Side-chain chemistry at a minibinder interface with RNA polymerase sigma-70 factor

A helical surface that mixes leucines and isoleucines with charged side chains poses a chemical problem: a binder must cover the nonpolar groups without burying unpaired charges. The RNA polymerase sigma-70 factor from Chitinophaga presented such a surface to a 63-residue, two-helix minibinder. All structures and binding outcomes described here were computed, and none was measured.

Target sequence, possibly a single domain: MKYSQLDSDALLLNVRSGNAAAFSELYGRFWEPFYLFVYRRLRNEDDAKDVVQNVFVNIWLRREQMMVNNAAEPYLYTMLRNEMLKGISRSIKDRSRQQEMETLLQPELEQLLTPMQKEIIFNHIDGLVNDLPDRMQQVYRLSHEEQLGVREIASRLELSEQTVRNHLNAALKKLRFGLKEALLLILLADLV

Starting binder: MDEEDEEELDEEDLKELARKIRLARNILRNPNLSPEEKVNLVMEILEQIVNILLALYSRRKRR

Here is the predicted structure of the unmutated complex.
């Protein structure tokens, strides 16, 4: 079989089945695009090579657990992105390890968020929820605070299930945006 | 899910939250990354942080 003629979805299915020739084709097809994706972000050749190599190692070792539902390329780039983030953490951790040995008497390096920091964050989320449009707020609270399913919410509010899903998606989008904005501002303030 | 299970899940989520916040700070401090690269990478980590925070928040509100 000529694996070079398979689309990415079919190729990944053959890799999941343990086909080494399909894996070799996958490697050849995606190595360079993956390398460029990572290199543009890390600007370090050795780090980019390591990230891409780890992705392919993980694809092969965990091939039987792969979820291939006509979305092979988004799935592969999600794996690549996650492995890139791990690579950044390992590189920074090596430098930080040297600094940590000089500061071993400082106990907060592995600590969870303080109770006060948690309360500030949760109060901010409260504000974001309270600022949602009324219908979105109702749908969000019923779904996430009362754990009602979409059908139950639709029945209770006399809406279609699609309308409930639309409100839920819109509410989550607004909450995610507001929380990301606040977190980014906090992280940037720590730099200044 | 009982109260003890939720407390264990909260503890794991708080540990992961702390790790991701640390990662985001380390990216921002990395001199080898451009400001654009820093923002792009941190925004991806913020998605994960936000998911953890909303899960913690929802469990707290249910209690």
């Amino acid at each position: 079989m000529k694996y070079s003629q398979l689309d990415s979805d079919a190729l990944l299915l053959n890799v999941r089945s343990g086909n080494a020739a399909a894996f070799s084709e996958l490697y050849g097809r995606f190595w360079e695009p993956f390398y460029l994706f990572v290199y543009r972000r890390l600007r370090n050749e050795d780090d980019a090579k390591d990230v891409v190599q780890n992705v392919f190692v993980n694809i092969w070792l965990r091939r039987e657990q792969m979820m291939v539902n006509n979305a092979a390329e988004p799935y592969l780039y999600t794996m690549l992105r996650n492995e890139m983030l791990k690579g950044i953490s390992r590189s920074i951790k090596d430098r930080s390890r040297q600094q940590e040995m000089e500061t071993l008497l400082q106990p907060e390096l592995e600590q969870l968020l303080t109770p006060m920091q948690k309360e500030i964050i949760f109060n901010h989320i409260d504000g974001l929820v309270n600022d949602l449009p009324d219908r979105m707020q109702q749908v969000y609270r019923l779904s996430h605070e009362e754990q009602l399913g979409v059908r139950e919410i639709a029945s209770r509010l006399e809406l279609s299930e699609q309308t409930v899903r639309n409100h839920l998606n819109a509410a989550l989008k607004k909450l995610r945006f507001g929380l990301k904005e606040a977190l980014l501002l906090i992280l940037l303030a720590d730099l200044v | 899910m009982d109260e003890e299970d939720e407390e264990e899940l909260d503890e794991e989520d708080l540990k992961e939250l702390a790790r991701k916040i640390r990662l985001a700070r380390n990216i921002l401090r990395n001199p080898n990354l451009s400001p654009e690269e820093k923002v792009n990478l941190v925004m991806e980590i913020l998605e994960q942080i936000v998911n953890i925070l909303l899960a913690l928040y929802s469990r707290r509100k249910r209690r």

Substitutions always refer to the binder. Each candidate was built from and compared with the baseline, the best design up to that point.

1. P35D + E47D was predicted to improve binding and became the baseline. Binder Pro35 had lacked a steady contact, whereas Asp35 formed a salt bridge with target Arg62. The shorter Asp47 kept the bridge to target Lys180. The added charge pair may have helped, but the pose also shifted, breaking contacts with target Arg81 and Ile88.

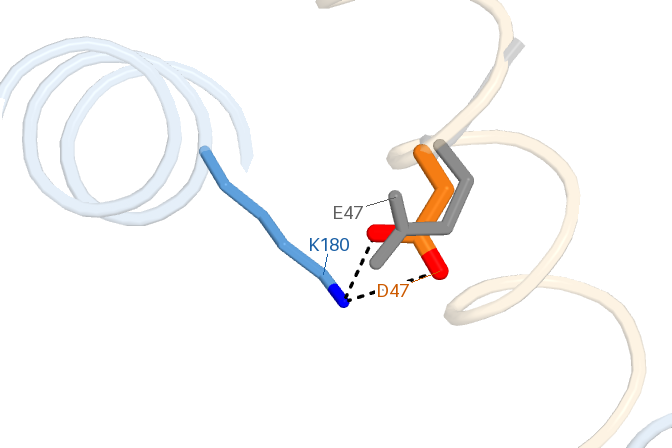
E47D beside target Lys180, with the old binder laid onto the new pose (old side chain gray, new orange, target residues blue). The close-ups each come from a single predicted structure, whose polar contacts are dashed; the discussion ignores those that don't recur across predictions.

2. With L17F + N51T + R62Q, predicted binding was stronger, and all three were carried forward. Phe17 retained the leucine's contact with target Leu113 and also reached Ile121. Thr51 hydrogen-bonded to target Arg176, which Asn51 had only grazed. Gln62 preserved the arginine's contacts with target His144, Glu145 and Gln147 while adding a hydrogen bond to Gln147. Any of these gains could have contributed.

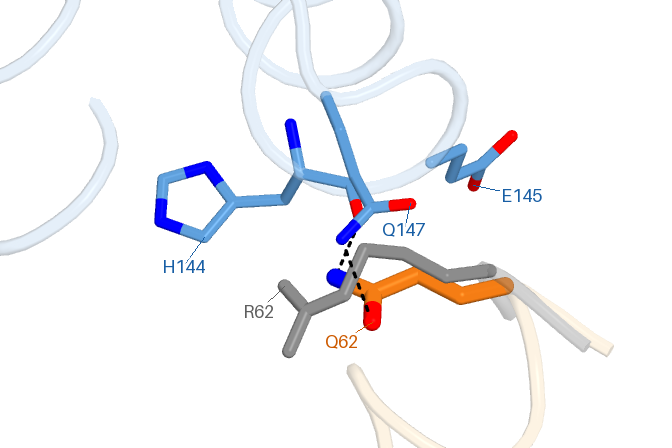
R62Q with target His144, Glu145 and Gln147.

3. R25I + K38I + R60I was predicted to impair binding severely. Ile25 settled against target Leu187, but Ile38 lost the lysine's contact with target Leu61. Ile60 stayed on target Phe122 without the salt bridge to Glu119. Removing three positive charges from an acid-rich binder may also have mattered.

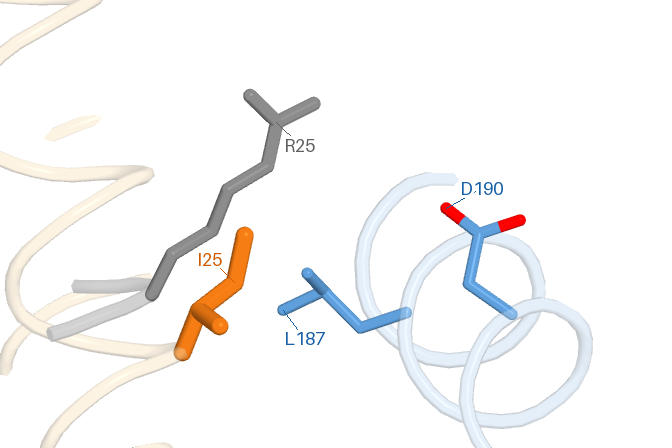
R25I near target Leu187 and Asp190.

4. Predicted binding was much weaker for L53I + L56Y. Both new side chains kept their target partners: Ile121, Leu179 and Leu183 for Ile53, and Phe122 for Tyr56. However, the pose moved, separating binder Tyr57 from target Val129 and binder Arg60 from target Glu119. Branching near the backbone or a bulky ring may have fitted this nonpolar patch poorly.

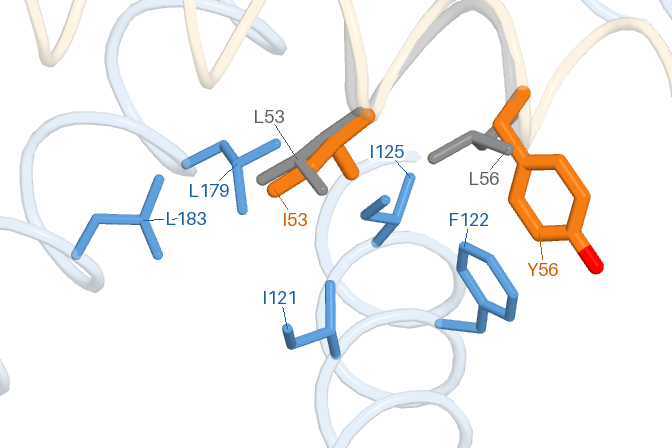
L53I + L56Y among target Ile121, Phe122, Ile125, Leu179 and Leu183.

5. A18T + R22N + S58D left predicted binding about the same, so the baseline stood. Asn22 gave up the arginine's salt bridge to target Glu108. Thr18 gained contact with target Glu110, and Asp58 hydrogen-bonded to target Tyr140 and His144, which the serine had scarcely reached. These changes may have cancelled, or each mattered little.

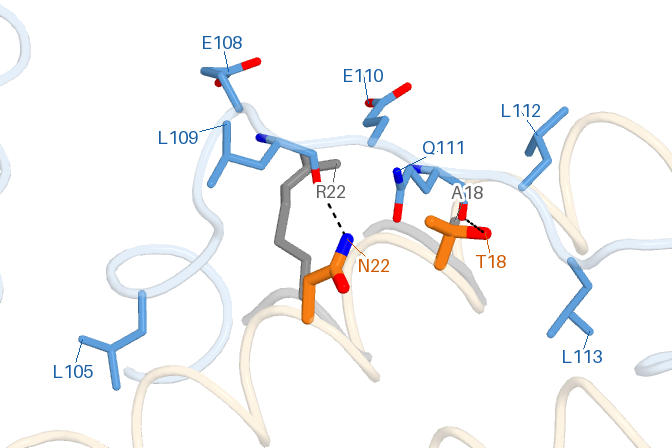
R22N + A18T beside target Leu105 and the stretch from Glu108 to Leu113.

6. R22N + V39A + S58D made no appreciable difference to predicted binding and was not retained. The bridge to target Glu108 again disappeared as Asp58 gained its hydrogen bonds. The small Ala39 also withdrew from target Asn54 and Val57, suggesting that the valine's packing was dispensable in this combination.

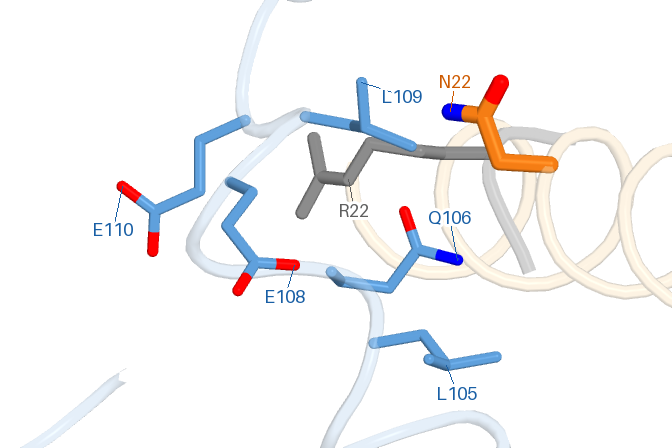
R22N near target Leu105, Glu108, Leu109 and Glu110.

7. For L23Q + N40L + V50Y, predicted binding was far weaker. Polar Gln23 abandoned the leucine's contacts with target Met101, Glu102 and Leu105, and Leu40 found no steady partner. Tyr50 touched target Arg176 and Leu179 but, unlike valine, missed Lys180. The pose shifted and binder Thr51 lost its hydrogen bond, possibly because the ring needed more room.

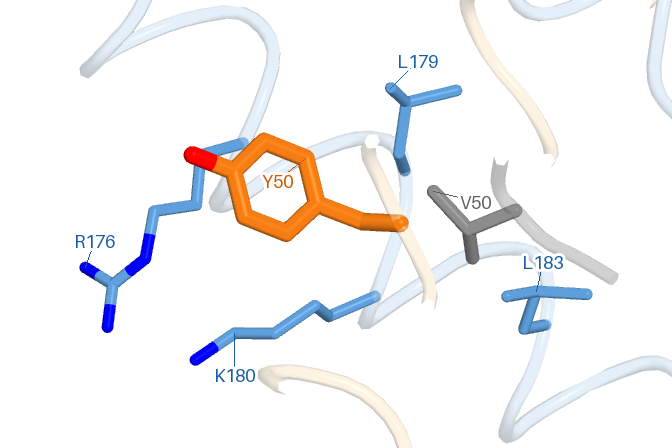
V50Y with target Arg176, Leu179, Lys180 and Leu183.

8. L41F + L46F + I49K was predicted to impair binding greatly. Previously, binder Leu41 had rested on target Arg97 and Gln98, Leu46 on target Lys180 and Leu184, and Ile49 on target Leu183. No reliable pose emerged for the variant, so crowding by the rings and a charge against Leu183 remained conjectures.

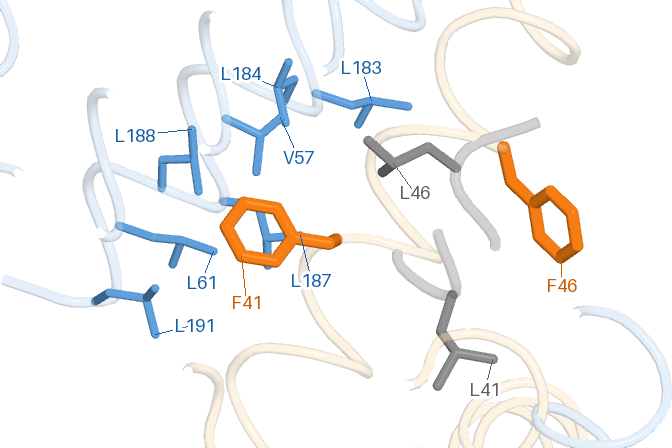
L46F + L41F laid onto the earlier pose, near target Val57, Leu61, Leu183, Leu184, Leu187, Leu188 and Leu191.

9. Predicted binding fell steeply with L46Y + Y57K, and the binder could not be placed with confidence. Binder Tyr57 had covered target Phe122, Ile125 and Val129 while hydrogen-bonding to Asp126, a dual role that lysine would probably fill poorly. A ring at binder position 46 was again a possible cause.

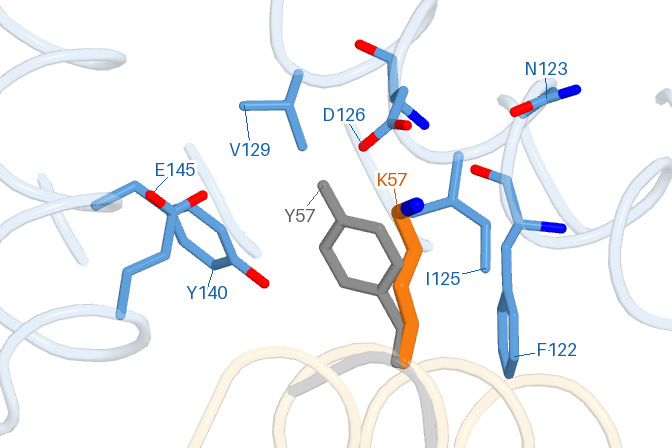
Y57K laid onto the earlier pose, near target Phe122, Ile125, Asp126 and Val129.

10. R22H + L41F + L54Q gave much weaker predicted binding. His22 lost the bridge to target Glu108, a loss tolerated earlier. Phe41 failed to keep the leucine's contacts with target Arg97 and Gln98. Gln54 exchanged packing against target Ile125 and Leu179 for a hydrogen bond to Arg176, perhaps poor compensation for the nonpolar surface given up.

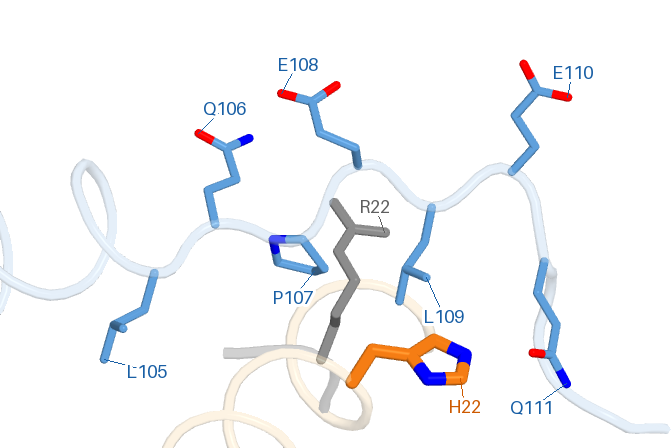
R22H beside the target stretch from Leu105 to Gln111.

11. L14W + A18T + R60Y was predicted to improve binding and became the baseline. Where binder Leu14 had met only target Leu113, the broad tryptophan ring also reached Lys118, Ile121 and Phe122. Thr18 made only glancing contacts. Tyr60 remained on target Phe122 without the bridge to Glu119, so that bridge was evidently not essential. The tryptophan's wider coverage was a plausible explanation, although it was not tested alone.

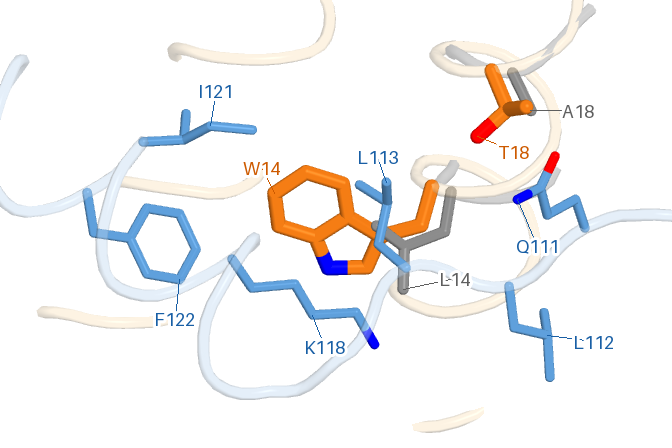
L14W + A18T with target Gln111, Leu112, Leu113, Lys118, Ile121 and Phe122.

12. With W14Q + E44W + L53A, predicted binding dropped sharply. Gln14 held none of the tryptophan's contacts, and Ala53 only brushed the patch that leucine had filled. Trp44 traded salt bridges with target Arg90 and Arg95 for extensive packing around Met101 and Leu105, in a shifted pose. That new surface apparently could not offset the losses.

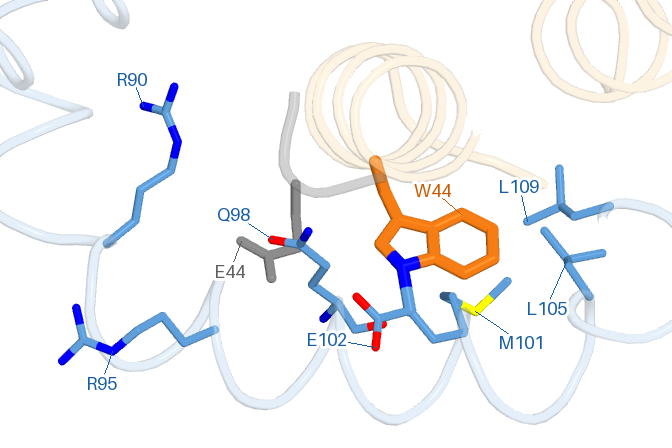
E44W among target Arg90, Arg95, Gln98, Met101, Glu102, Leu105 and Leu109.

13. L23K + L53R was predicted to impair binding heavily. Lys23 formed a salt bridge with target Glu102 but left Gln98, Met101 and Leu105, while binder Lys20 lost its own bridge to Glu102. Arg53 hydrogen-bonded to target His124 but left Leu179 and Leu183. The new polar bonds seemed inadequate replacements for leucine packing.

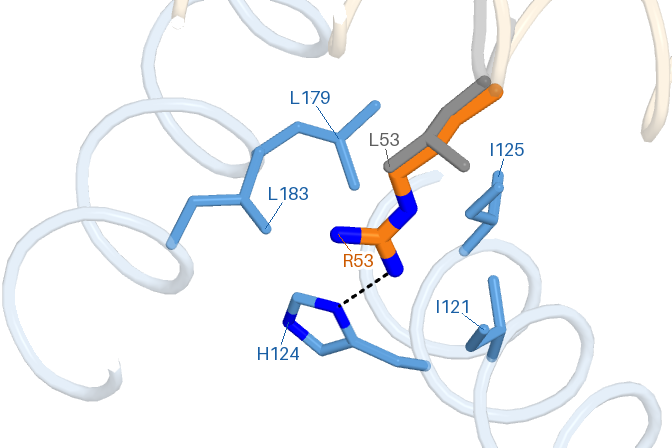
L53R with target Ile121, His124, Ile125, Leu179 and Leu183.

14. Predicted binding was far weaker with W14V + M43Y. Of the tryptophan's target partners, the small Val14 kept only Leu113. Tyr43 stayed on target Lys180 but lost Gln53. The pose moved and binder Phe17 left target Ile121, consistent with tryptophan having helped to anchor this region.

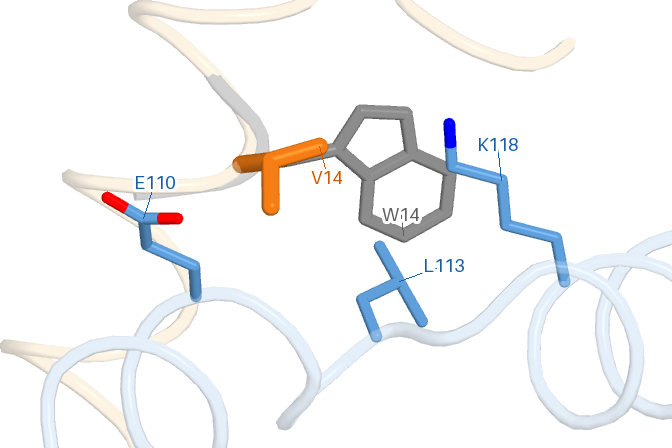
W14V near target Glu110, Leu113 and Lys118, with the old binder laid onto the new pose.

15. Predicted binding was essentially unchanged by R22N + N26A, and the baseline was kept. Asn22 replaced the bridge to target Glu108 with a hydrogen bond to the Leu109 backbone, while Ala26 loosened contact with target Leu105. Both binder positions appeared tolerant of these changes.

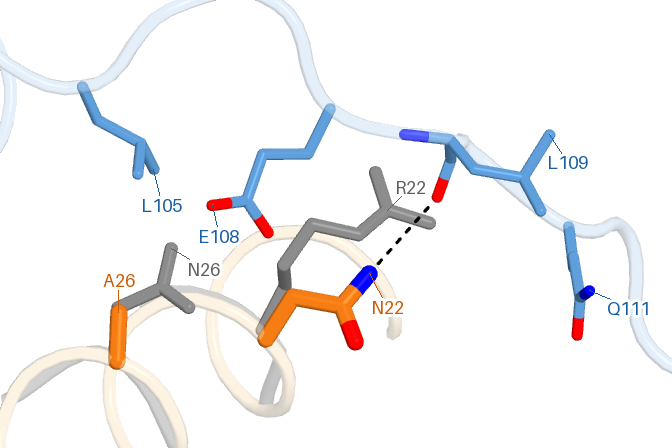
R22N + N26A beside target Leu105, Glu108, Leu109 and Gln111.

16. L23N + D47I + L54M was predicted to impair binding. Met54 extended the leucine's packing from target Leu179 to Tyr140 and Leu175. However, Asn23 retained only a faint contact with target Leu105, and uncharged Ile47 forfeited salt bridges to target Arg90 and Lys180. Those losses probably outweighed any gain.

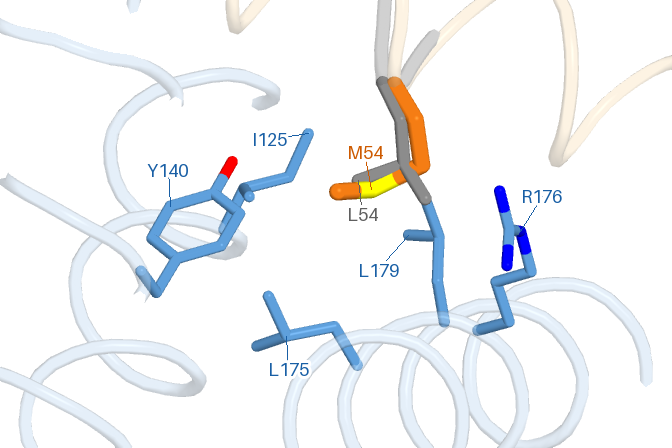
L54M among target Ile125, Tyr140, Leu175, Arg176 and Leu179.

The best design was candidate 11, carrying L14W + L17F + A18T + P35D + E47D + N51T + R60Y + R62Q. Its interface was modelled with confidence, and its predicted binding was far stronger than that of the starting design.

Final binder: MDEEDEEELDEEDWKEFTRKIRLARNILRNPNLSDEEKVNLVMEILDQIVTILLALYSRYKQR

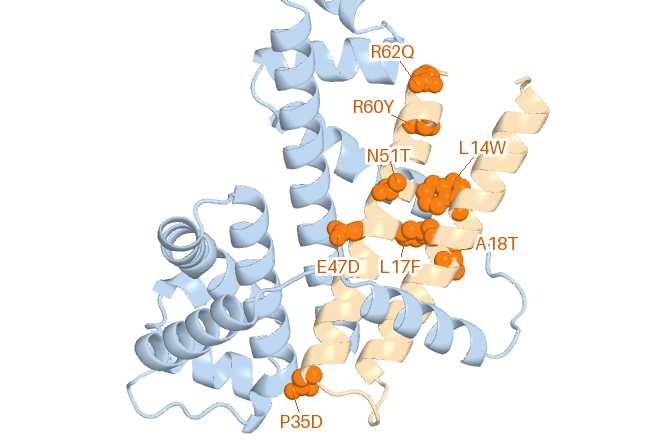
The final complex, with the target pale blue, the binder pale orange and side chains that differ from the start as orange spheres.

Because substitutions always came in groups, preferences at single positions remained inferences. The predictions favored aromatic binder residues at 14, 17, 57 and 60, covering the target surface around Leu113, Ile121 and Phe122. They favored aliphatic residues at binder 46, 49, 50, 53 and 54 against target Leu179, Leu183 and Leu184, and leucine at binder 23 against target Met101 and Leu105. Among polar groups, they favored binder acids at 35, 44 and 47 facing the target's basic side chains, with hydrogen-bonding Thr51 and Gln62 meeting target Arg176 and Gln147. Binder positions 22, 26, 39 and 58 tolerated the changes described in candidates 5, 6 and 15. The predictions argued against shrinking binder Trp14, replacing Leu23 or Leu53, placing rings at 41, 46 or 50, and trading nonpolar packing for an isolated polar bond.